# Mutating an antibody Fv against a DUF2147 protein

The target was a DUF2147 domain-containing protein from Flavobacteriaceae.

Target sequence: MKQLLLTFLCLITLISCAQNNDEIVGTWTVKNQYYEAEYEVVEYKGKFFGKIHYYNDGKNEYKGNNEKKDYFLTDVEKKGKKYINGKMYLPGGSYYEVIFTLKNKDKLEALMTVEGQPYKETWKRKKKK

Starting Fv, numbered sequentially along its heavy (H:) and light (L:) chains: VH: QVQLQHSGGGLEQPGGSLRISCAASGFTYYTYVDSWVRQAPGKGLQWVSTISASGGDTHYADSVRGRFTVSRDTSKNMVYLQMNSLRVEDTALYYCVKKYLVRSFWGQGTLVTVSS VL: DIQMTQSPATLSVSPGETVTLSCRASQSVEIFLAWYRHKAGQAPMILVSGAKYRRSGAPARFSGSGYGTEFTLTITSLQSEDFAVYYCLQEDDLPETFGQGTKVEVK

Predicted starting complex, target first:
């Protein structure tokens, strides 16, 4: 009885686990007036982290390094409908505080604090072909 | 501290061409969004064109689209506005504006006069 | 394009007075609104960005307010350098667009 319920829940959660990763997890593309990039958000020990697959701002180009756990985005926590307390690091080691909101399953809004002022950008989920 | 130096203004005839430029002094870590803003005599400020920091995407006011071209030489920290098929109504003081996130920097402007 | 409408077109006031300038957008620009002071013979000077965030170098007598389509700039205790033309600029969508300006002149 207990094992059947766990098996049933695992079967449901296996279907939902393929879709039951937190919705912020995945690969996101950014294209705006400043740069284009591809980021991956992962979950680790109940928090969310971001790594760079690709970044280019016309002057600097970066390719991801999968050997390093060298995250540009750290310590994001889900709280209700928002993802708070994120630190989004610059190359020099300083960071912007960031809050994320999923506008829909494919659109993630990043709200950064830049010199005390909110600054917003949109991340779009990378679609598979 | 970013300081901007204009050049290339002057007098031109209708139908003529001018290229104006804006140079940034010093080393900059970032690629800025560059815009041109103009003020005709007795008029307010008017946005003219923008070139994105990445990818080189360009945008133009309807009044100049097809006649003006914005471009950048990142290695020289230069932004240019090529103005072709000039009209009398293009007479204005042209400012370059560099933006990075919440920061903006304005040049002193260069005067373009279009008259017969 | 987002149309920006400023009011009043002209203010005639005395030094030391407090004034409020208005800017209205034809559609929401959220907080993405800047205020500039433009004195003849000088480059425009940014005073406020993000509707209410005073920029470095802008005097403390300037304060901005608003969200969406309605915005104000308040100048307390006007100084001689404040008799100038003021522009709002929406930075939400391209093309970025200026209001037509408000001229603040000495009475």
């Amino acid at each position: 009885m207990k094992q059947l319920l766990l098996t049933f829940l695992c079967l449901i959660t296996l279907i939902s686990c393929a879709q039951n990763n937190d919705e912020i997890v995945g690969t996101w593309t950014v294209k705006n007036q400043y740069y284009e990039a591809e980021y991956e958000v992962v979950e680790y020990k109940g928090k969310f982290f971001g790594k760079i697959h690709y970044y280019n701002d016309g002057k600097n180009e970066y390719k991801g390094n999968n050997e390093k756990k060298d995250y540009f985005l750290t310590d994001v926590e889900k709280k209700g409908k928002k993802y708070i307390n994120g630190k989004m690091y610059l190359p020099g080691g300083s960071y912007y505080e960031v809050i994320f909101t999923l506008k829909n399953k494919d659109k993630l809004e990043a709200l950064m604090t830049v010199e005390g002022q909110p600054y917003k950008e949109t991340w779009k989920r990378k679609k598979k072909k | 501290q970013v300081q901007l130096q204009h050049s290339g203004g002057g007098l031109e005839q209708p139908g003529g061409s001018l290229r104006i430029s804006c140079a940034a002094s010093g080393f900059t870590y970032y690629t800025y969004v560059d815009s041109w803003v103009r003020q005709a005599p007795g008029k307010g400020l008017q946005w003219v064109s923008t070139i994105s920091a990445s990818g080189g995407d360009t945008h133009y006011a309807d009044s100049v689209r097809g006649r003006f071209t914005v471009s950048r030489d990142t290695s020289k920290n230069m932004v240019y506005l090529q103005m072709n098929s000039l009209r009398v109504e293009d007479t204005a003081l042209y400012y370059c504006v560099k933006k990075y996130l919440v920061r903006s920097f304005w040049g002193q402007g260069t005067l373009v006069t279009v008259s017969s | 394009d987002i149309q920006m409408t400023q009011s009043p077109a002209t203010l005639s006031v005395s030094p030391g007075e407090t004034v409020t300038l208005s800017c209205r957008a034809s559609q929401s620009v959220e907080i993405f609104l800047a205020w500039y002071r433009h004195k003849a013979g000088q480059a425009p000077m940014i005073l406020v960005s993000g509707a209410k965030y005073r920029r470095s170098g802008a005097p403390a007598r300037f304060s901005g307010s608003g969200y969406g389509t309605e915005f104000t700039l308040t100048i307390t205790s006007l100084q001689s350098e404040d008799f100038a033309v003021y522009y709002c600029l929406q930075e939400d969508d391209l093309p970025e667009t200026f209001g037509q300006g408000t001229k603040v002149e000495v009475k």

All structures and binding outcomes here were predicted by computer, not measured.

## Step 1: H:S54T and L:Y53I

With H:S54T and L:Y53I, the binder ended up with better predicted binding. In CDR-H2, H:T54 still touched target D57 but lacked the serine's hydrogen bonds to the backbone of target N32 and Y35. In CDR-L2, the tyrosine had covered target G116, Q117 and P118, whereas L:I53 met only Q117. Elsewhere, L:F32 reached target P118 and L:D92 formed a salt bridge with target K120, while L:R55 lost its bridge to target E115. The new contacts may have outweighed the losses. Both mutations were carried forward.

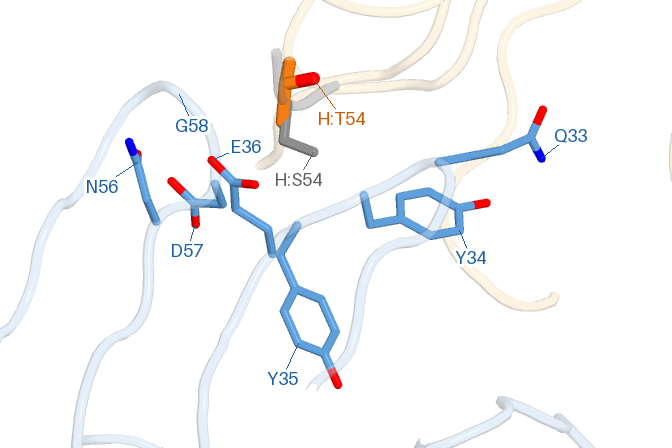
H:S54T near target Y35, D57 and G58, with the old side chain gray, the new one orange and target residues blue. Each close-up shows one of several predicted models, with close polar atoms joined by dashes; the description keeps to bonds found in a majority of the models.

## Step 2: H:A53V

Relative to the best design so far, H:A53V was predicted to be neutral for binding. This CDR-H2 residue hydrogen-bonded to target Q33 backbone to backbone and rested against target Y34. Valine preserved both contacts and added packing on Q33, to no evident benefit. It was set aside.

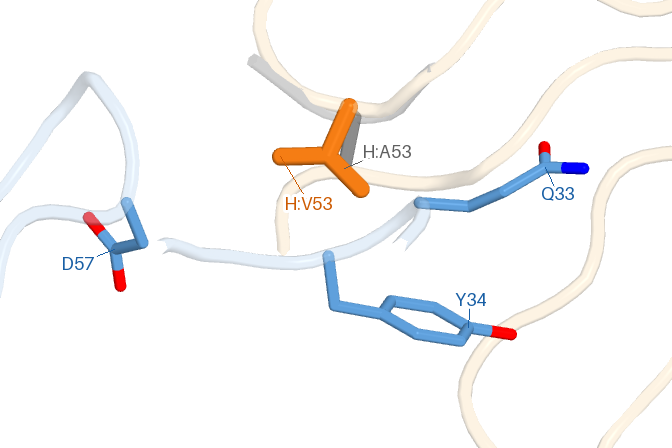
H:A53V beside target Q33, Y34 and D57.

## Step 3: H:A53V and L:D92T

Modelling placed H:A53V with L:D92T level with the best design so far. Valine again kept the alanine's contacts. In CDR-L3, L:T92 replaced the salt bridge to target K120 with a hydrogen bond, suggesting that a negative charge was dispensable there. Neither mutation was kept.

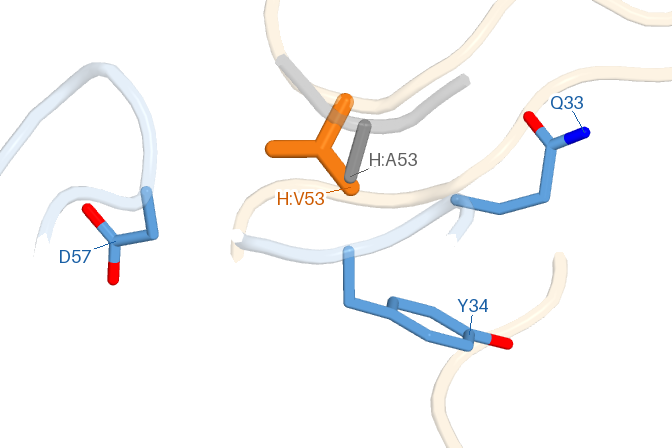
H:A53V with target Q33, Y34 and D57.

## Step 4: H:S104P

For H:S104P, the computed call was better. Neither serine nor proline at this CDR-H3 position touched the target consistently. Nearby, however, H:K99 gained a backbone hydrogen bond to target Y34 and H:V102 reached target Y119, although H:R103 lost its packing on target E115. Proline restricts the backbone, so it may have held the loop in a more suitable shape. It was carried forward.

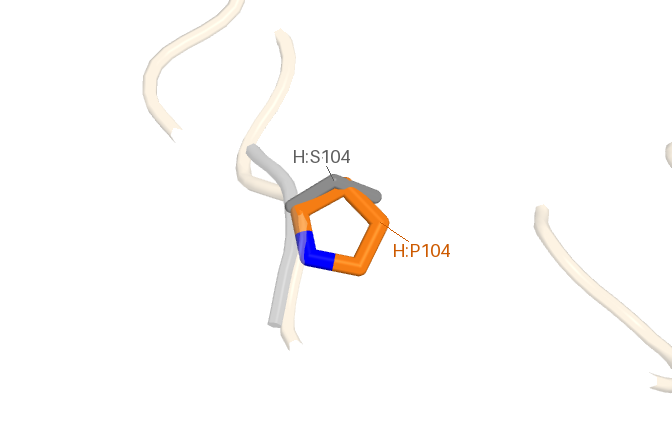
H:S104P, with no target residue near enough to show.

## Step 5: H:R103N and L:F32Q

When H:R103N and L:F32Q were made, the binder was expected to bind far worse. In CDR-H3, the arginine's salt bridge to target E115 became a hydrogen bond. In CDR-L1, the phenylalanine had lain against target L111, P118 and K120, whose side chains all offer nonpolar surface, while the polar glutamine found no lasting contact. Either loss could have driven the drop, and both mutations were discarded.

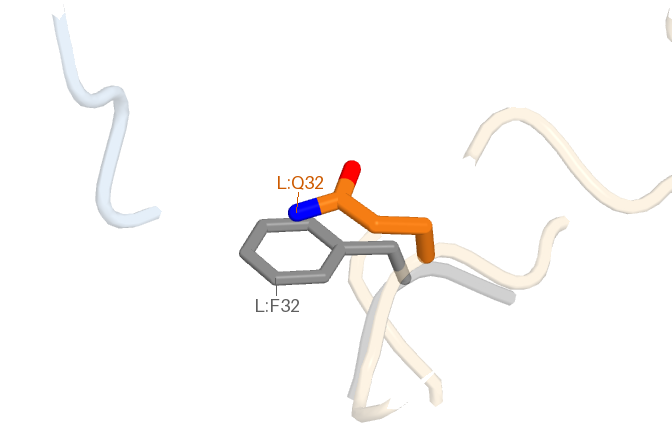
L:F32Q, with the old binder overlaid on the new pose and no target residue near enough to show.

## Step 6: H:T31K, H:A53V and H:G56R

The thing to know about H:T31K, H:A53V and H:G56R was that together they left the predicted interaction about as strong as before. In CDR-H1, H:K31 exchanged the threonine's contact with target K59 for a salt bridge to target D57. H:V53 kept the alanine's contacts, and H:R56 in CDR-H2 only grazed target E36. A new charge pair was thus no guarantee of improvement. None was kept.

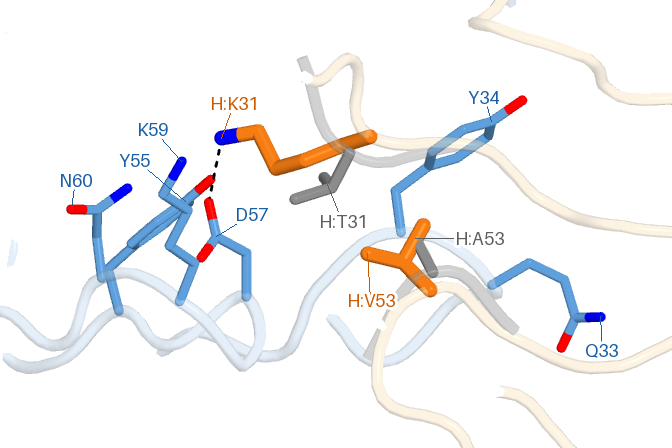
H:T31K and H:A53V near target Q33, Y34, D57 and K59.

## Step 7: H:G56R

As for H:G56R alone, predicted binding ended up about the same. Glycine had made no stable contact, and arginine merely brushed target E36 and N56. The position probably lay too far toward the rim for its charge to matter, and glycine stayed.

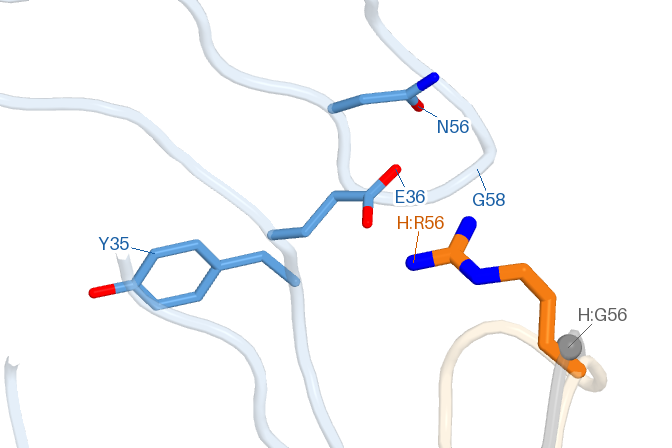
H:G56R near target E36 and N56.

## Step 8: H:T31K and H:T54S

H:T31K with H:T54S was likely neutral, according to the prediction. The threonines had packed on target K59 and D57, respectively. Their replacements made only glancing contacts around D57, and H:Y100 came away from target Y34. The contacts did not explain why these losses cost so little. The pair was not kept.

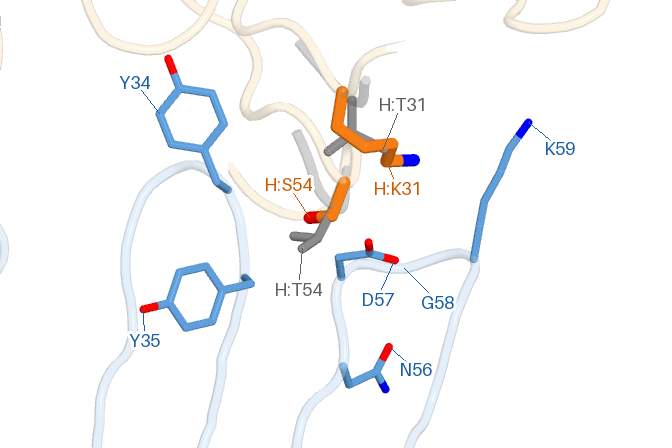
H:T54S and H:T31K near target Y34, D57, G58 and K59.

## Step 9: H:S52T and L:R55D

Modelling placed H:S52T with L:R55D far below the best design so far. In CDR-H2, H:T52 packed on target Q33 as serine had. In CDR-L2, L:D55 nearly lost the arginine's contact with target Q117, while elsewhere H:K99 lost its bond to target Y34. Reversing the charge near target E115, the arginine's original partner, may have caused repulsion, although neither mutation was tested alone. Both were dropped.

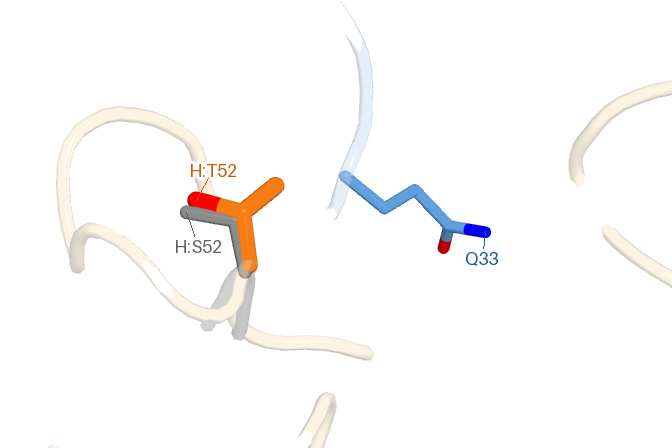
H:S52T beside target Q33.

## Step 10: H:T31K, H:A53V and H:T54S

For H:T31K, H:A53V and H:T54S together, the computed call was better. H:K31 left target K59 to hydrogen-bond with target Y55 and pack on D57. H:V53 kept its hold on target Q33 and Y34, while H:S54 eased away from D57. The unchanged H:Y30 now hydrogen-bonded to target D57 and lay against D57 and K59.

Each mutation had appeared in neutral steps, so the gain seemed to depend on their combination, perhaps by making room for H:Y30. All three were carried forward, restoring the original H:S54.

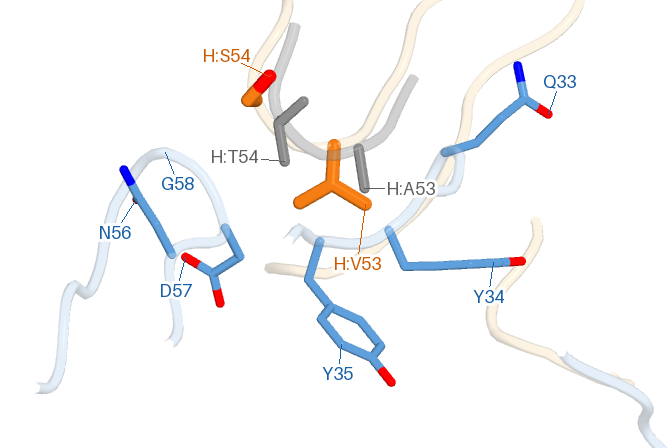
H:A53V and H:T54S near target Q33, Y34, D57 and G58.

## Step 11: H:Y30F, H:K31H and L:E30D

Once H:Y30F, H:K31H and L:E30D were made, the binder was expected to bind worse. Lacking the hydroxyl, H:F30 lost the hydrogen bonds to target D57 and N60, and its packing went too. H:H31 touched target K59 instead of Y55 and D57. In CDR-L1, L:D30 lost the glutamate's salt bridge to target K103, plausibly through shorter reach. Even conservative exchanges could thus remove polar contacts. None was kept.

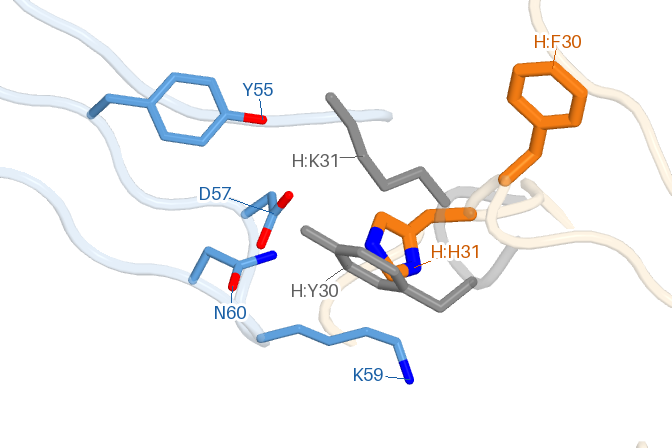
H:K31H and H:Y30F near target Y55, D57, K59 and N60.

## Step 12: H:Y30R and H:Y100N

The main point about H:Y30R with H:Y100N was that it weakened the modelled interaction. H:R30 bridged to target E115 but abandoned the tyrosine's site at target D57, K59 and N60. In CDR-H3, the small H:N100 scarcely reached target Y34, against which the aromatic ring had rested. The salt bridge apparently could not replace what the rings had supplied, and the pair was discarded.

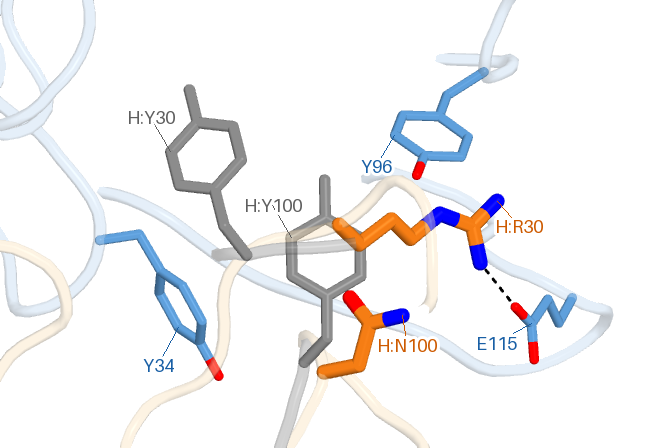
H:Y30R and H:Y100N near target Y34, Y96 and E115, with the old binder overlaid on the new pose.

## Step 13: H:K99L, L:I31M and L:L94S

With H:K99L, L:I31M and L:L94S, predicted binding ended up worse. H:L99 in CDR-H3 retained the backbone bond to target Y34, and L:M31 in CDR-L1 still met target P118. In CDR-L3, however, the small L:S94 lost the leucine's packing on target Q33, and H:Y100 also slipped off Y34. Thinner packing around this target loop was a plausible cause. All three were dropped.

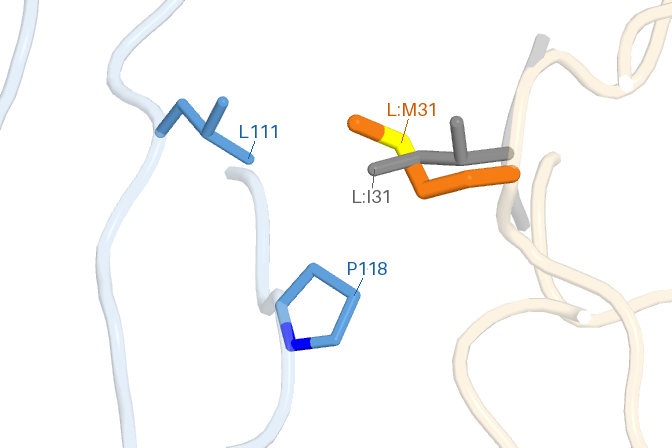
L:I31M near target L111 and P118.

## Step 14: L:D92F

Relative to the best design so far, L:D92F was predicted to be neutral. The salt bridge to target K120 gave way to a backbone hydrogen bond and packing on that same lysine. Lysine has a long hydrocarbon stem beneath its charge, so a ring may have suited it about as well as an acid. Aspartate stayed.

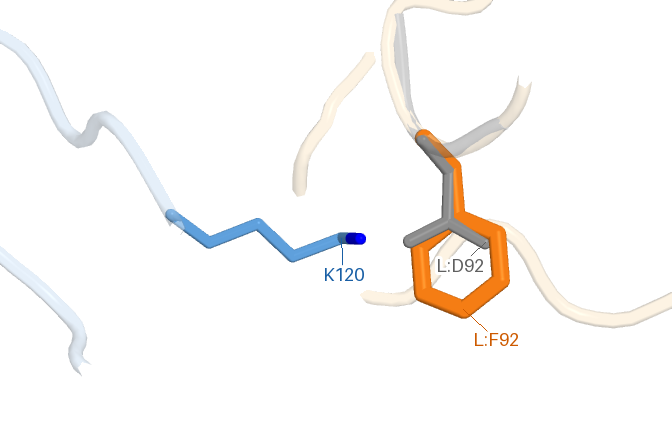
L:D92F beside target K120.

## Step 15: H:L101S and L:D92Y

Modelling placed H:L101S with L:D92Y below the best design so far. In CDR-H3, leucine had nestled among target Y34, Y96, V114 and Y119. Serine kept the backbone bond to Y34 but packed only on Y119, and H:K99 and H:Y100 lost their Y34 contacts. L:Y92 engaged target K120 just as the neutral phenylalanine had, so losing the leucine was the likelier cause. Neither was kept.

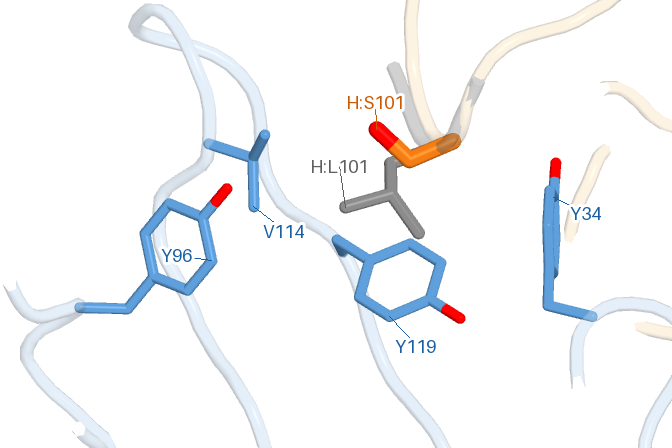
H:L101S among target Y34, Y96, V114 and Y119.

## The best design and what the target wants

The best design came from step 10 and was predicted to bind far better than the start. It carried H:T31K, H:A53V, H:S104P and L:Y53I.

Final sequence: VH: QVQLQHSGGGLEQPGGSLRISCAASGFTYYKYVDSWVRQAPGKGLQWVSTISVSGGDTHYADSVRGRFTVSRDTSKNMVYLQMNSLRVEDTALYYCVKKYLVRPFWGQGTLVTVSS VL: DIQMTQSPATLSVSPGETVTLSCRASQSVEIFLAWYRHKAGQAPMILVSGAKIRRSGAPARFSGSGYGTEFTLTITSLQSEDFAVYYCLQEDDLPETFGQGTKVEVK

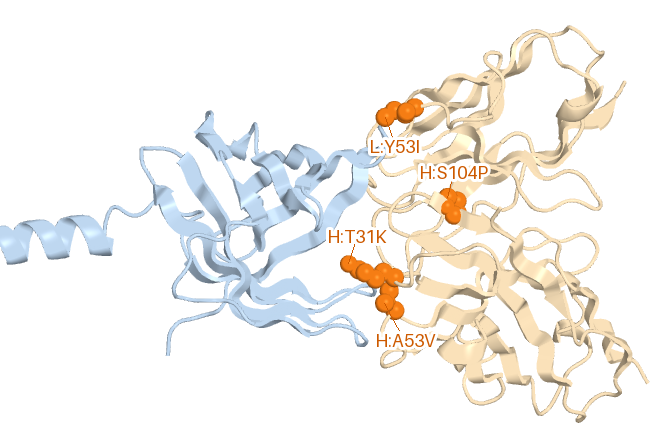
The final complex, with the target pale blue, the binder pale orange and side chains that differ from the start as orange spheres.

The predictions favored a hydrophobic center: H:L101 among target Y34, Y96, V114 and Y119, flanked by aromatic H:Y100 and nonpolar H:V102, with H:P104 probably shaping the loop. They also favored a ring at L:F32 against target L111, P118 and K120, and aliphatic packing from L:L94 on target Q33.

Around that center, they favored hydrogen-bonding side chains at H:Y30 and H:K31 facing target Y55, D57 and N60, in combination with H:V53 and H:S54. H:R103 and L:E30 supplied charges complementary to target E115 and K103. L:D92 tolerated polar or aromatic replacement, while arginine at H:G56 added nothing.

The predictions argued against putting small or polar residues in the hydrophobic contacts, replacing H:Y30, and removing or reversing the positive charges at H:R103 and L:R55. Each of those warnings came from combined mutations, so the share of any single position remained an inference.